# Fitting a nanobody to ribosomal protein bS18

The site on small ribosomal subunit protein bS18, from the Microgenomates group, posed a problem of mixed chemistry. Hydrophobic side chains lay among aspartates and arginines, so a nanobody had to cover greasy surface without stranding charged groups away from water. All structures and outcomes described here were model predictions, untested by experiment.

Target sequence: MEEVKTRSKKFCHFCKTRTEPRYFDMQSLRRHLSDRGRIVPKMRTGTCAKHQRIVGREIKRARHLAILPFTIRI

Starting nanobody: QVKLQESGGGLVQPGGSLRLSCASSVPISSFNIMGWYRQAPGKQRELVAGITRGGNTKYADSVKGRFTISRDDAKNTVFLQMNSLTTEDTAVYYCNAFRLLSGRLEFYWGQGTQVTVSS

Predicted complex (target, then binder):
Amino acid sequence: MEEVKTRSKKFCHFCKTRTEPRYFDMQSLRRHLSDRGRIVPKMRTGTCAKHQRIVGREIKRARHLAILPFTIRI
Amino acid sequence: QVKLQESGGGLVQPGGSLRLSCASSVPISSFNIMGWYRQAPGKQRELVAGITRGGNTKYADSVKGRFTISRDDAKNTVFLQMNSLTTEDTAVYYCNAFRLLSGRLEFYWGQGTQVTVSS
């Protein structure tokens, strides 16, 4: 683990690990969802623009399969 | 509290079969999706198979046609049938469950069960 506690660097996890977010892999989406199921902005996760678009697509798919709710109103 | 307990791991020869079970302390119908992950030494944990509450399934490419995930809601158990095993399937297998409950994302992991495929 190259991470040192100070000045946490935001790296695109998917680029680093050569993986992609997938809706059947909710663990891969965990950090990209708020506690209320909203998409977390890429600035907070360090996700690159390409993978952020994929995250959005996979969350939509999760909603269509009722893994996540369609409407998120708190 | 929610607990997931895996069983069915062990040592098997290449070409053999094993069936993993994941028993839940709560109804599995309370989870939106459950699945099996595995982690081989020196590798990242990867999804093997997933199953939604409605019975929709998805598999990693490396296990398609050999592994089958299933669920038995009456027994609160999810299964992974593993056929035609190879040494590349050697890993610790973890049960995982996800639900959105009262506005919170809840993820649960079992302790893992070892599967070793050795000639």

Numbering ran sequentially along each chain, not by an antibody scheme. Each mutant was made from, and compared with, the best design so far, called the template. Its swaps lay in the binding loops, CDR1 to CDR3.

## CDR3 and CDR2

The mutant combining Gly54Ser, Leu100Ile and Phe107Tyr outperformed the starting design in silico and became the template. In CDR3, Leu100 had rested against target Pro69, whereas Ile100 also reached Leu68. Tyr107 kept the old ring's contacts with target Met26 and Arg30, and position 54 in CDR2 made no lasting contact either way. Elsewhere, binder Tyr37 and Leu105 gained hydrogen bonds to the target backbone at Gln27 and Asp35, respectively, and Leu105 met target Gly37. This mutant alone could not apportion the credit.

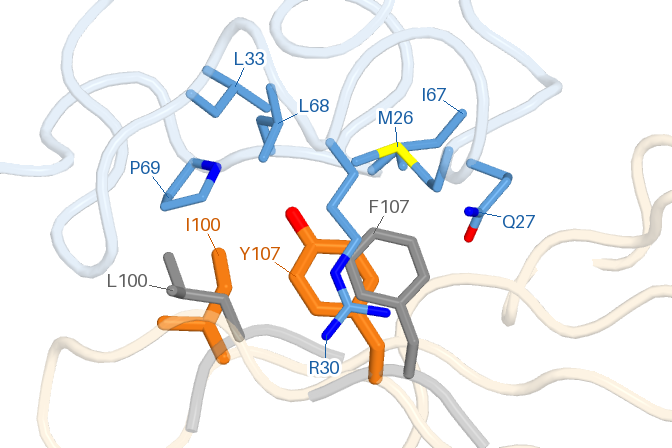
Phe107Tyr and Leu100Ile, old side chains gray and new ones orange, with target Met26, Arg30, Leu68 and Pro69 in blue. The close-ups each come from a single predicted structure, whose polar contacts are dashed; the discussion ignores those that don't recur across predictions.

Lys58Val, in CDR2, was predicted to be harmful. Both side chains lay against target Phe24, though binder Leu105 lost touch with target Gly37. Lysine's long hydrocarbon stem may have covered the ring better than valine did.

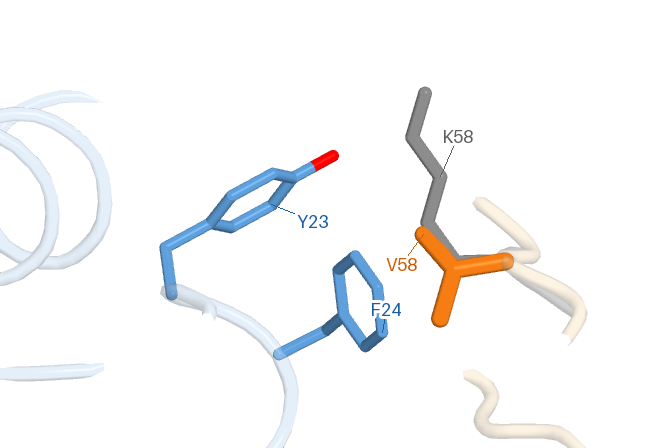
Lys58Val beside target Tyr23 and Phe24.

Together, Ile33Gly, Ile100Leu and Tyr107Phe underperformed badly in silico. No reliable binding arrangement emerged, so new contacts could not be read. Two swaps restored starting residues, while glycine removed the CDR1 side chain that had bridged target Phe24 and Ile67, plausibly leaving a hydrophobic gap.

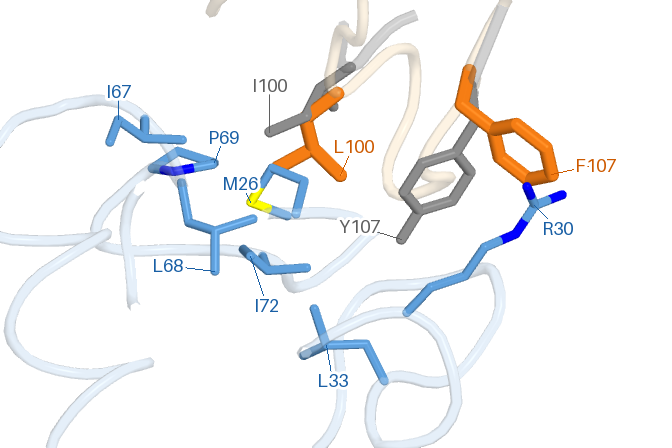
Tyr107Phe and Ile100Leu overlaid on the template's pose, near target Met26, Arg30, Leu68 and Pro69.

Ile100Leu alone underperformed the template in silico. Leucine retained target Pro69 but gave up Leu68. This isolated a benefit of isoleucine, whose branch nearer the backbone apparently fitted both residues at once.

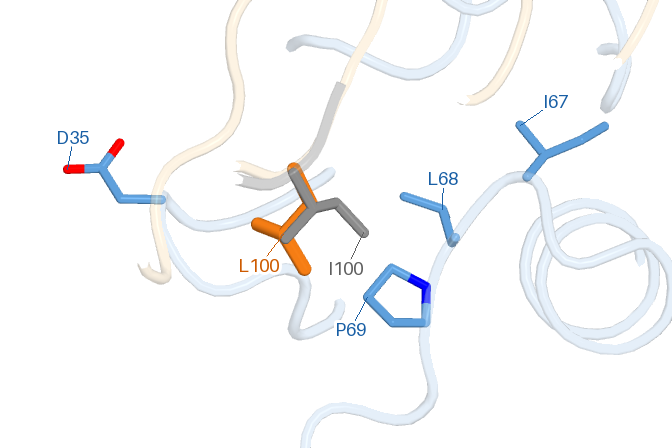
Ile100Leu near target Ile67, Leu68 and Pro69.

## Along the CDR3 loop

The combination of Phe98Ala, Leu105Arg and Tyr107Trp was predicted to be very harmful, and its placement was uncertain. Alanine removed a ring that had covered target Met26, Ile67 and Leu68. Arginine put a charge where leucine had met target Leu33, and tryptophan added bulk beside target Met26 and Arg30. Any of these could have contributed.

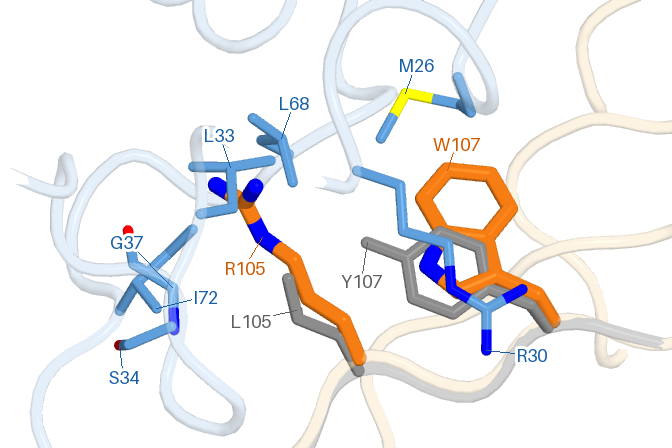
Leu105Arg and Tyr107Trp superimposed on the template's pose, with target Met26, Arg30 and Leu33.

Gly103Trp underperformed by a wide margin in silico. Glycine had only grazed target Asp35 and Arg36; tryptophan did likewise and brushed Ile72, while binder Leu105 lost target Gly37. These small changes hardly explained the drop, but the loop may have needed a backbone shape that glycine adopts easily.

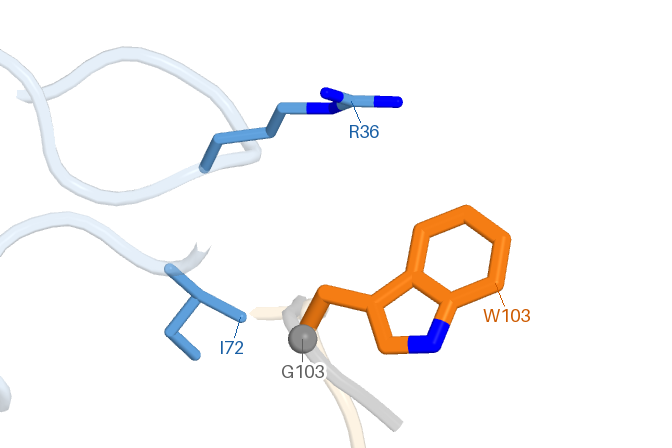
Gly103Trp near target Arg36 and Ile72.

## Around target Phe24 and Ile67

Severe harm was predicted for Thr52Glu, Lys58Pro and Phe98Trp together, with no dependable model of the complex. Thr52 had touched target Ile67, an unpromising neighbor for a carboxylate. Proline could have distorted the strand facing target Phe24, and tryptophan could have crowded target Met26, Ile67 and Leu68. Their effects were inseparable.

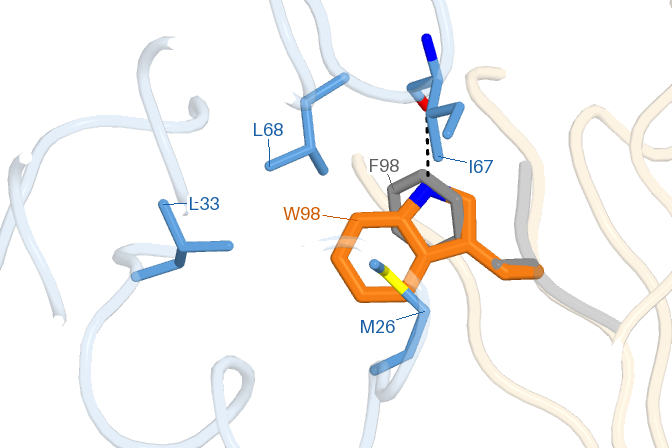
Phe98Trp among target Met26, Leu33, Ile67 and Leu68.

Ile33Gln greatly underperformed in silico. This single swap left the nanobody without a convincing placement. Isoleucine had contacted target Phe24 and Ile67, whose side chains offer an amide no hydrogen bonds, so burying glutamine was probably costly.

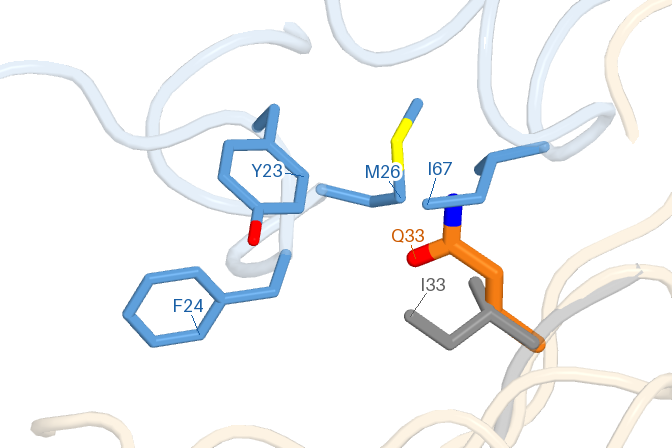
Ile33Gln overlaid on the template's pose, beside target Phe24 and Ile67.

Ile33Trp was also predicted to be very harmful. Tryptophan still touched target Phe24 and Ile67, and binder Ile100 and Tyr107 picked up contacts. However, framework Tyr37 exchanged its hydrogen bonds to target Asp25 and Gln27 for one to the Phe24 backbone. The large ring seemingly shifted the interface, suggesting that size mattered here alongside hydrophobicity.

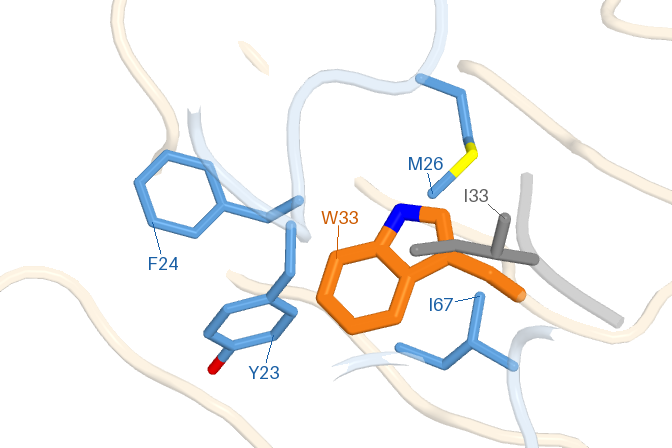
Ile33Trp with target Tyr23, Phe24, Met26 and Ile67.

## Around target Arg30 and Leu33

With Tyr107Gln, the nanobody underperformed in silico. Tyrosine had lain against target Met26 and Arg30, but glutamine merely skimmed these and Gln27. Binder Leu105 gained contact with target Arg30, apparently too little to replace a broad ring.

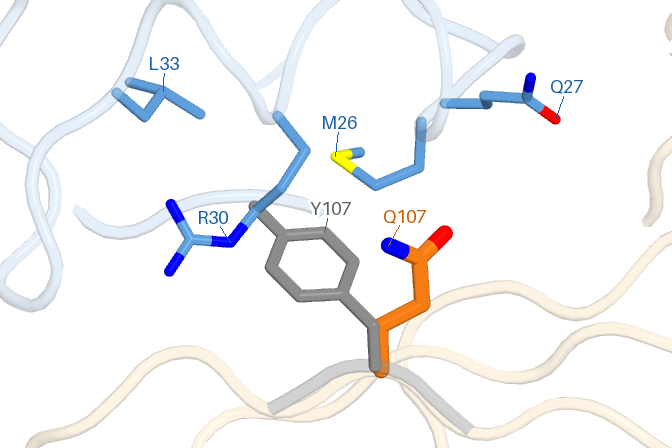
Tyr107Gln near target Met26, Gln27 and Arg30.

For Leu105Tyr, the predicted effect was harmful. Tyrosine kept target Leu33, reached Arg30 and Ile72, and hydrogen-bonded to the Ser34 backbone, but lost Gly37 and the backbone pairing with Asp35. Framework Tyr37 and Trp109 also let go of target Gln27. The new contacts seemed to be worth less than those displaced.

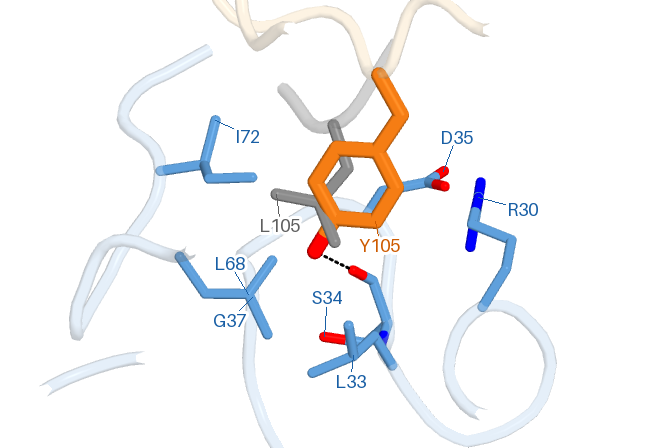
Leu105Tyr among target Arg30, Leu33, Ser34, Asp35 and Ile72.

## Across the CDR1 and CDR3 face

The mutant carrying Asn32Met, Ile33Met and Lys58Ile underperformed heavily in silico and could not be positioned reliably. Methionine lacked the amide of Asn32, a residue that had hydrogen-bonded to the backbone of target Ile67. The other swaps reshaped side chains touching target Phe24. Hydrophobic character alone was apparently insufficient.

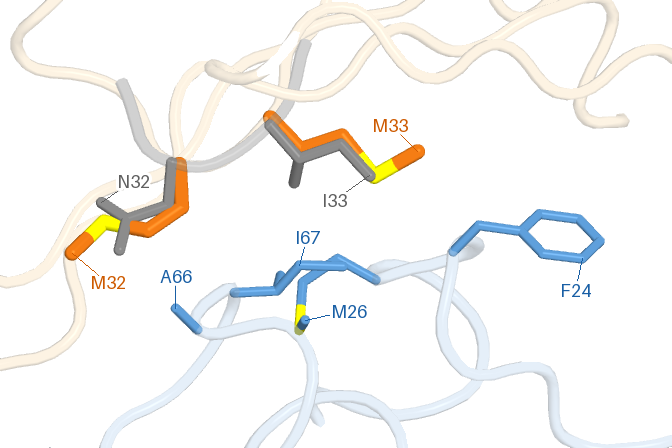
Ile33Met and Asn32Met beside target Phe24, Ala66 and Ile67.

Tyr107Glu was predicted to be strongly harmful. Glutamate might have paired with target Arg30, yet made only glancing contact. The ring's packing on target Met26 vanished, and binder Phe98 lost target Ile67. An unpaired charge beside hydrophobic surface may explain why it fared worse than glutamine.

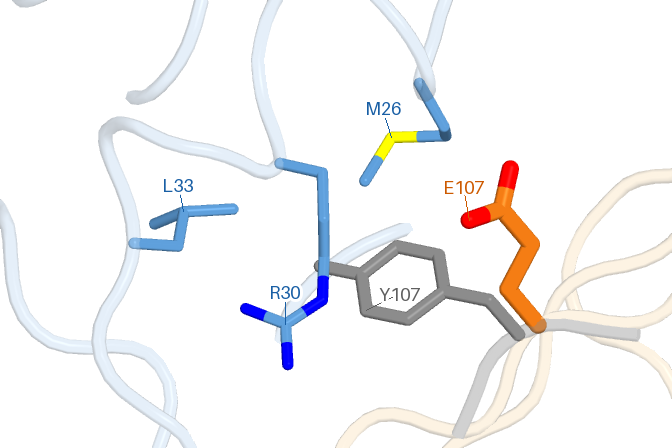
Tyr107Glu near target Met26, Arg30 and Leu33.

Combined, Phe98Gly, Ile100Thr and Leu105Thr underperformed sharply in silico, yielding no trustworthy complex. The replaced side chains had covered target Met26, Leu33 and the stretch from Ile67 to Pro69. Glycine and two small, polar threonines probably stripped away much of that cover.

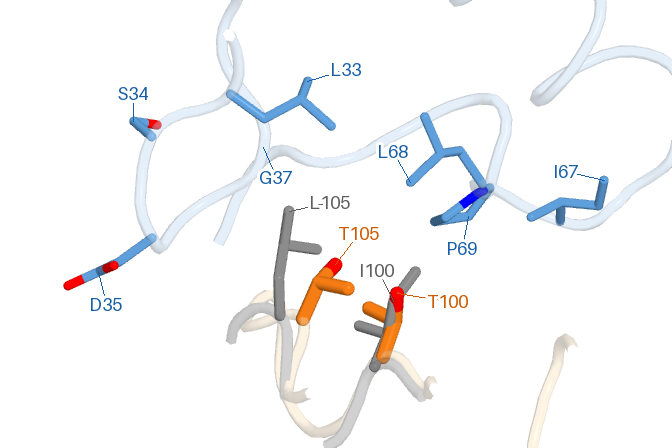
Leu105Thr and Ile100Thr placed on the template's pose, with target Leu33, Gly37, Leu68 and Pro69.

Considerable harm was predicted from Ile33Phe, Phe98Leu and Arg104Phe, and the binding geometry was unresolved. Arg104 had formed a salt bridge with target Asp35, despite lying near the like-charged Arg36. Phenylalanine could not preserve that bridge, while the other swaps traded ring and branched shapes around target Ile67. No single swap could be blamed.

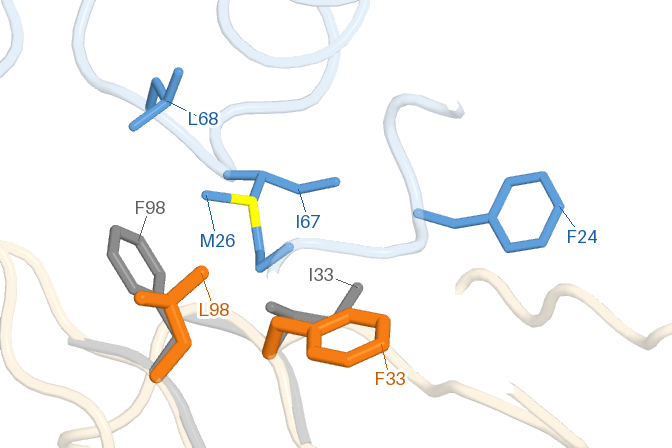
Phe98Leu and Ile33Phe overlaid on the template's pose, with target Phe24, Met26, Ile67 and Leu68.

Tyr107Gly underperformed in silico. Glycine lost target Met26 and scarcely reached Arg30. Although binder Leu105 picked up Met26, binder Asn32 and Phe98 lost packing on target Ile67, and Phe98 also on Leu68. The ring may therefore have steadied other contacts, though removing it cost less than substituting glutamate.

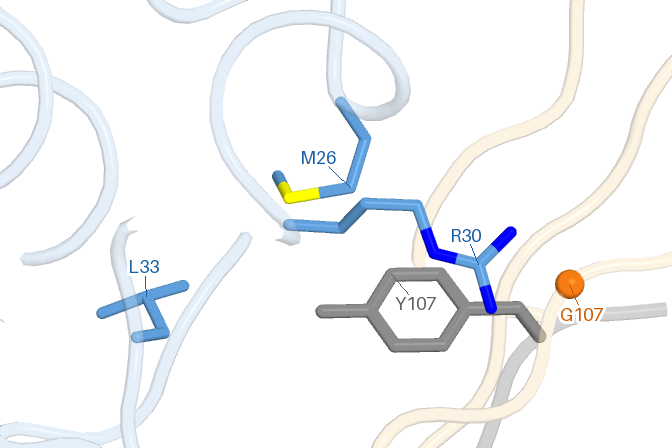
Tyr107Gly beside target Met26, Arg30 and Leu33.

## The edge at target Leu65 and Ala66

Asn56Arg, in CDR2, was predicted to be helpful and joined the template. Both old and new side chains only brushed target Leu65, so the contacts did not explain the gain.

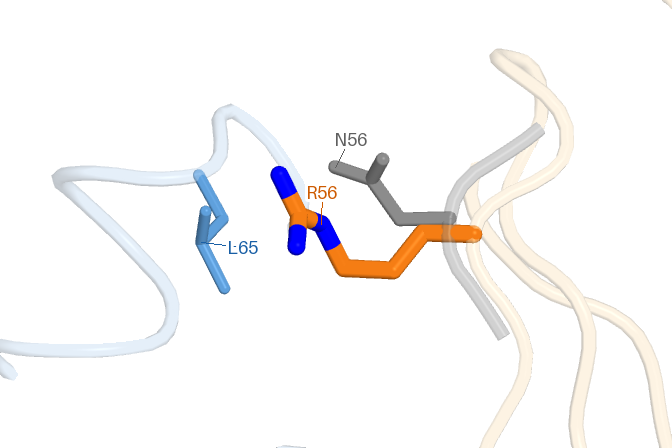
Asn56Arg near target Leu65.

Asn32Lys, in CDR1, outperformed that updated template in silico and was kept. Lysine preserved the hydrogen bond to the backbone of target Ala66 and the packing on Ile67, but dropped the bond to Ile67. Binder Gln44 also lost target Thr17, and binder Tyr107 lost target Met26. The improvement thus had no evident source in the contacts.

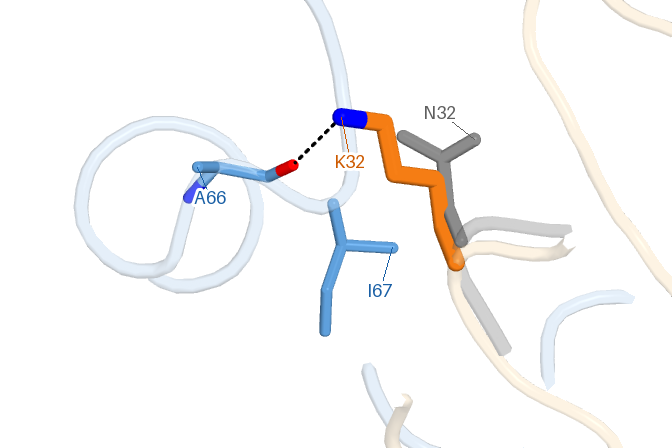
Asn32Lys beside target Ala66 and Ile67.

## The whole interface

The best design carried Asn32Lys, Gly54Ser, Asn56Arg, Leu100Ile and Phe107Tyr. It far outperformed the start in silico, although its interface was predicted with only moderate confidence.

Final nanobody: QVKLQESGGGLVQPGGSLRLSCASSVPISSFKIMGWYRQAPGKQRELVAGITRSGRTKYADSVKGRFTISRDDAKNTVFLQMNSLTTEDTAVYYCNAFRILSGRLEYYWGQGTQVTVSS

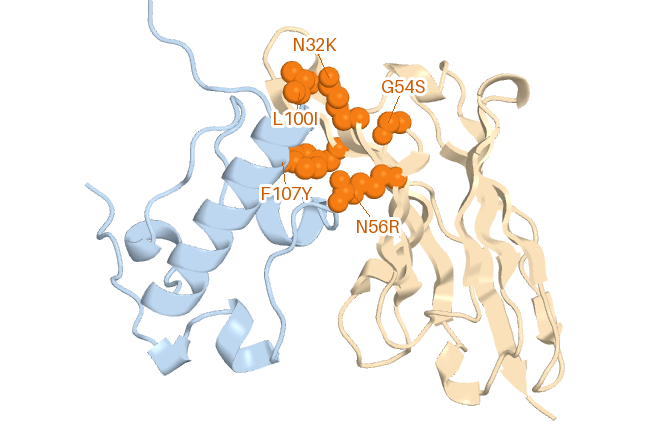
The final complex, with the target pale blue, the binder pale orange and side chains differing from the start as orange spheres.

The predictions favored closely fitted hydrophobic side chains on the binder: Ile33 against target Phe24, Ile100 against Leu68 and Pro69, and Leu105 against Leu33, with its backbone bonded to Asp35. Binder Phe98 covered target Met26, Ile67 and Leu68, but was never swapped alone. They also favored an aromatic ring at 107 beside target Arg30, glycine at 103, and long, basic side chains at 32, 56 and 58, although charge was not shown to be the reason.

Binder Tyr37 and Arg104 supplied polar links to target Asp25 and Asp35, respectively, that looked worth preserving. The predictions argued against polar or oversized residues at 33, large rings at 103 or 105, and loss of the ring at 107, especially to an acidic side chain.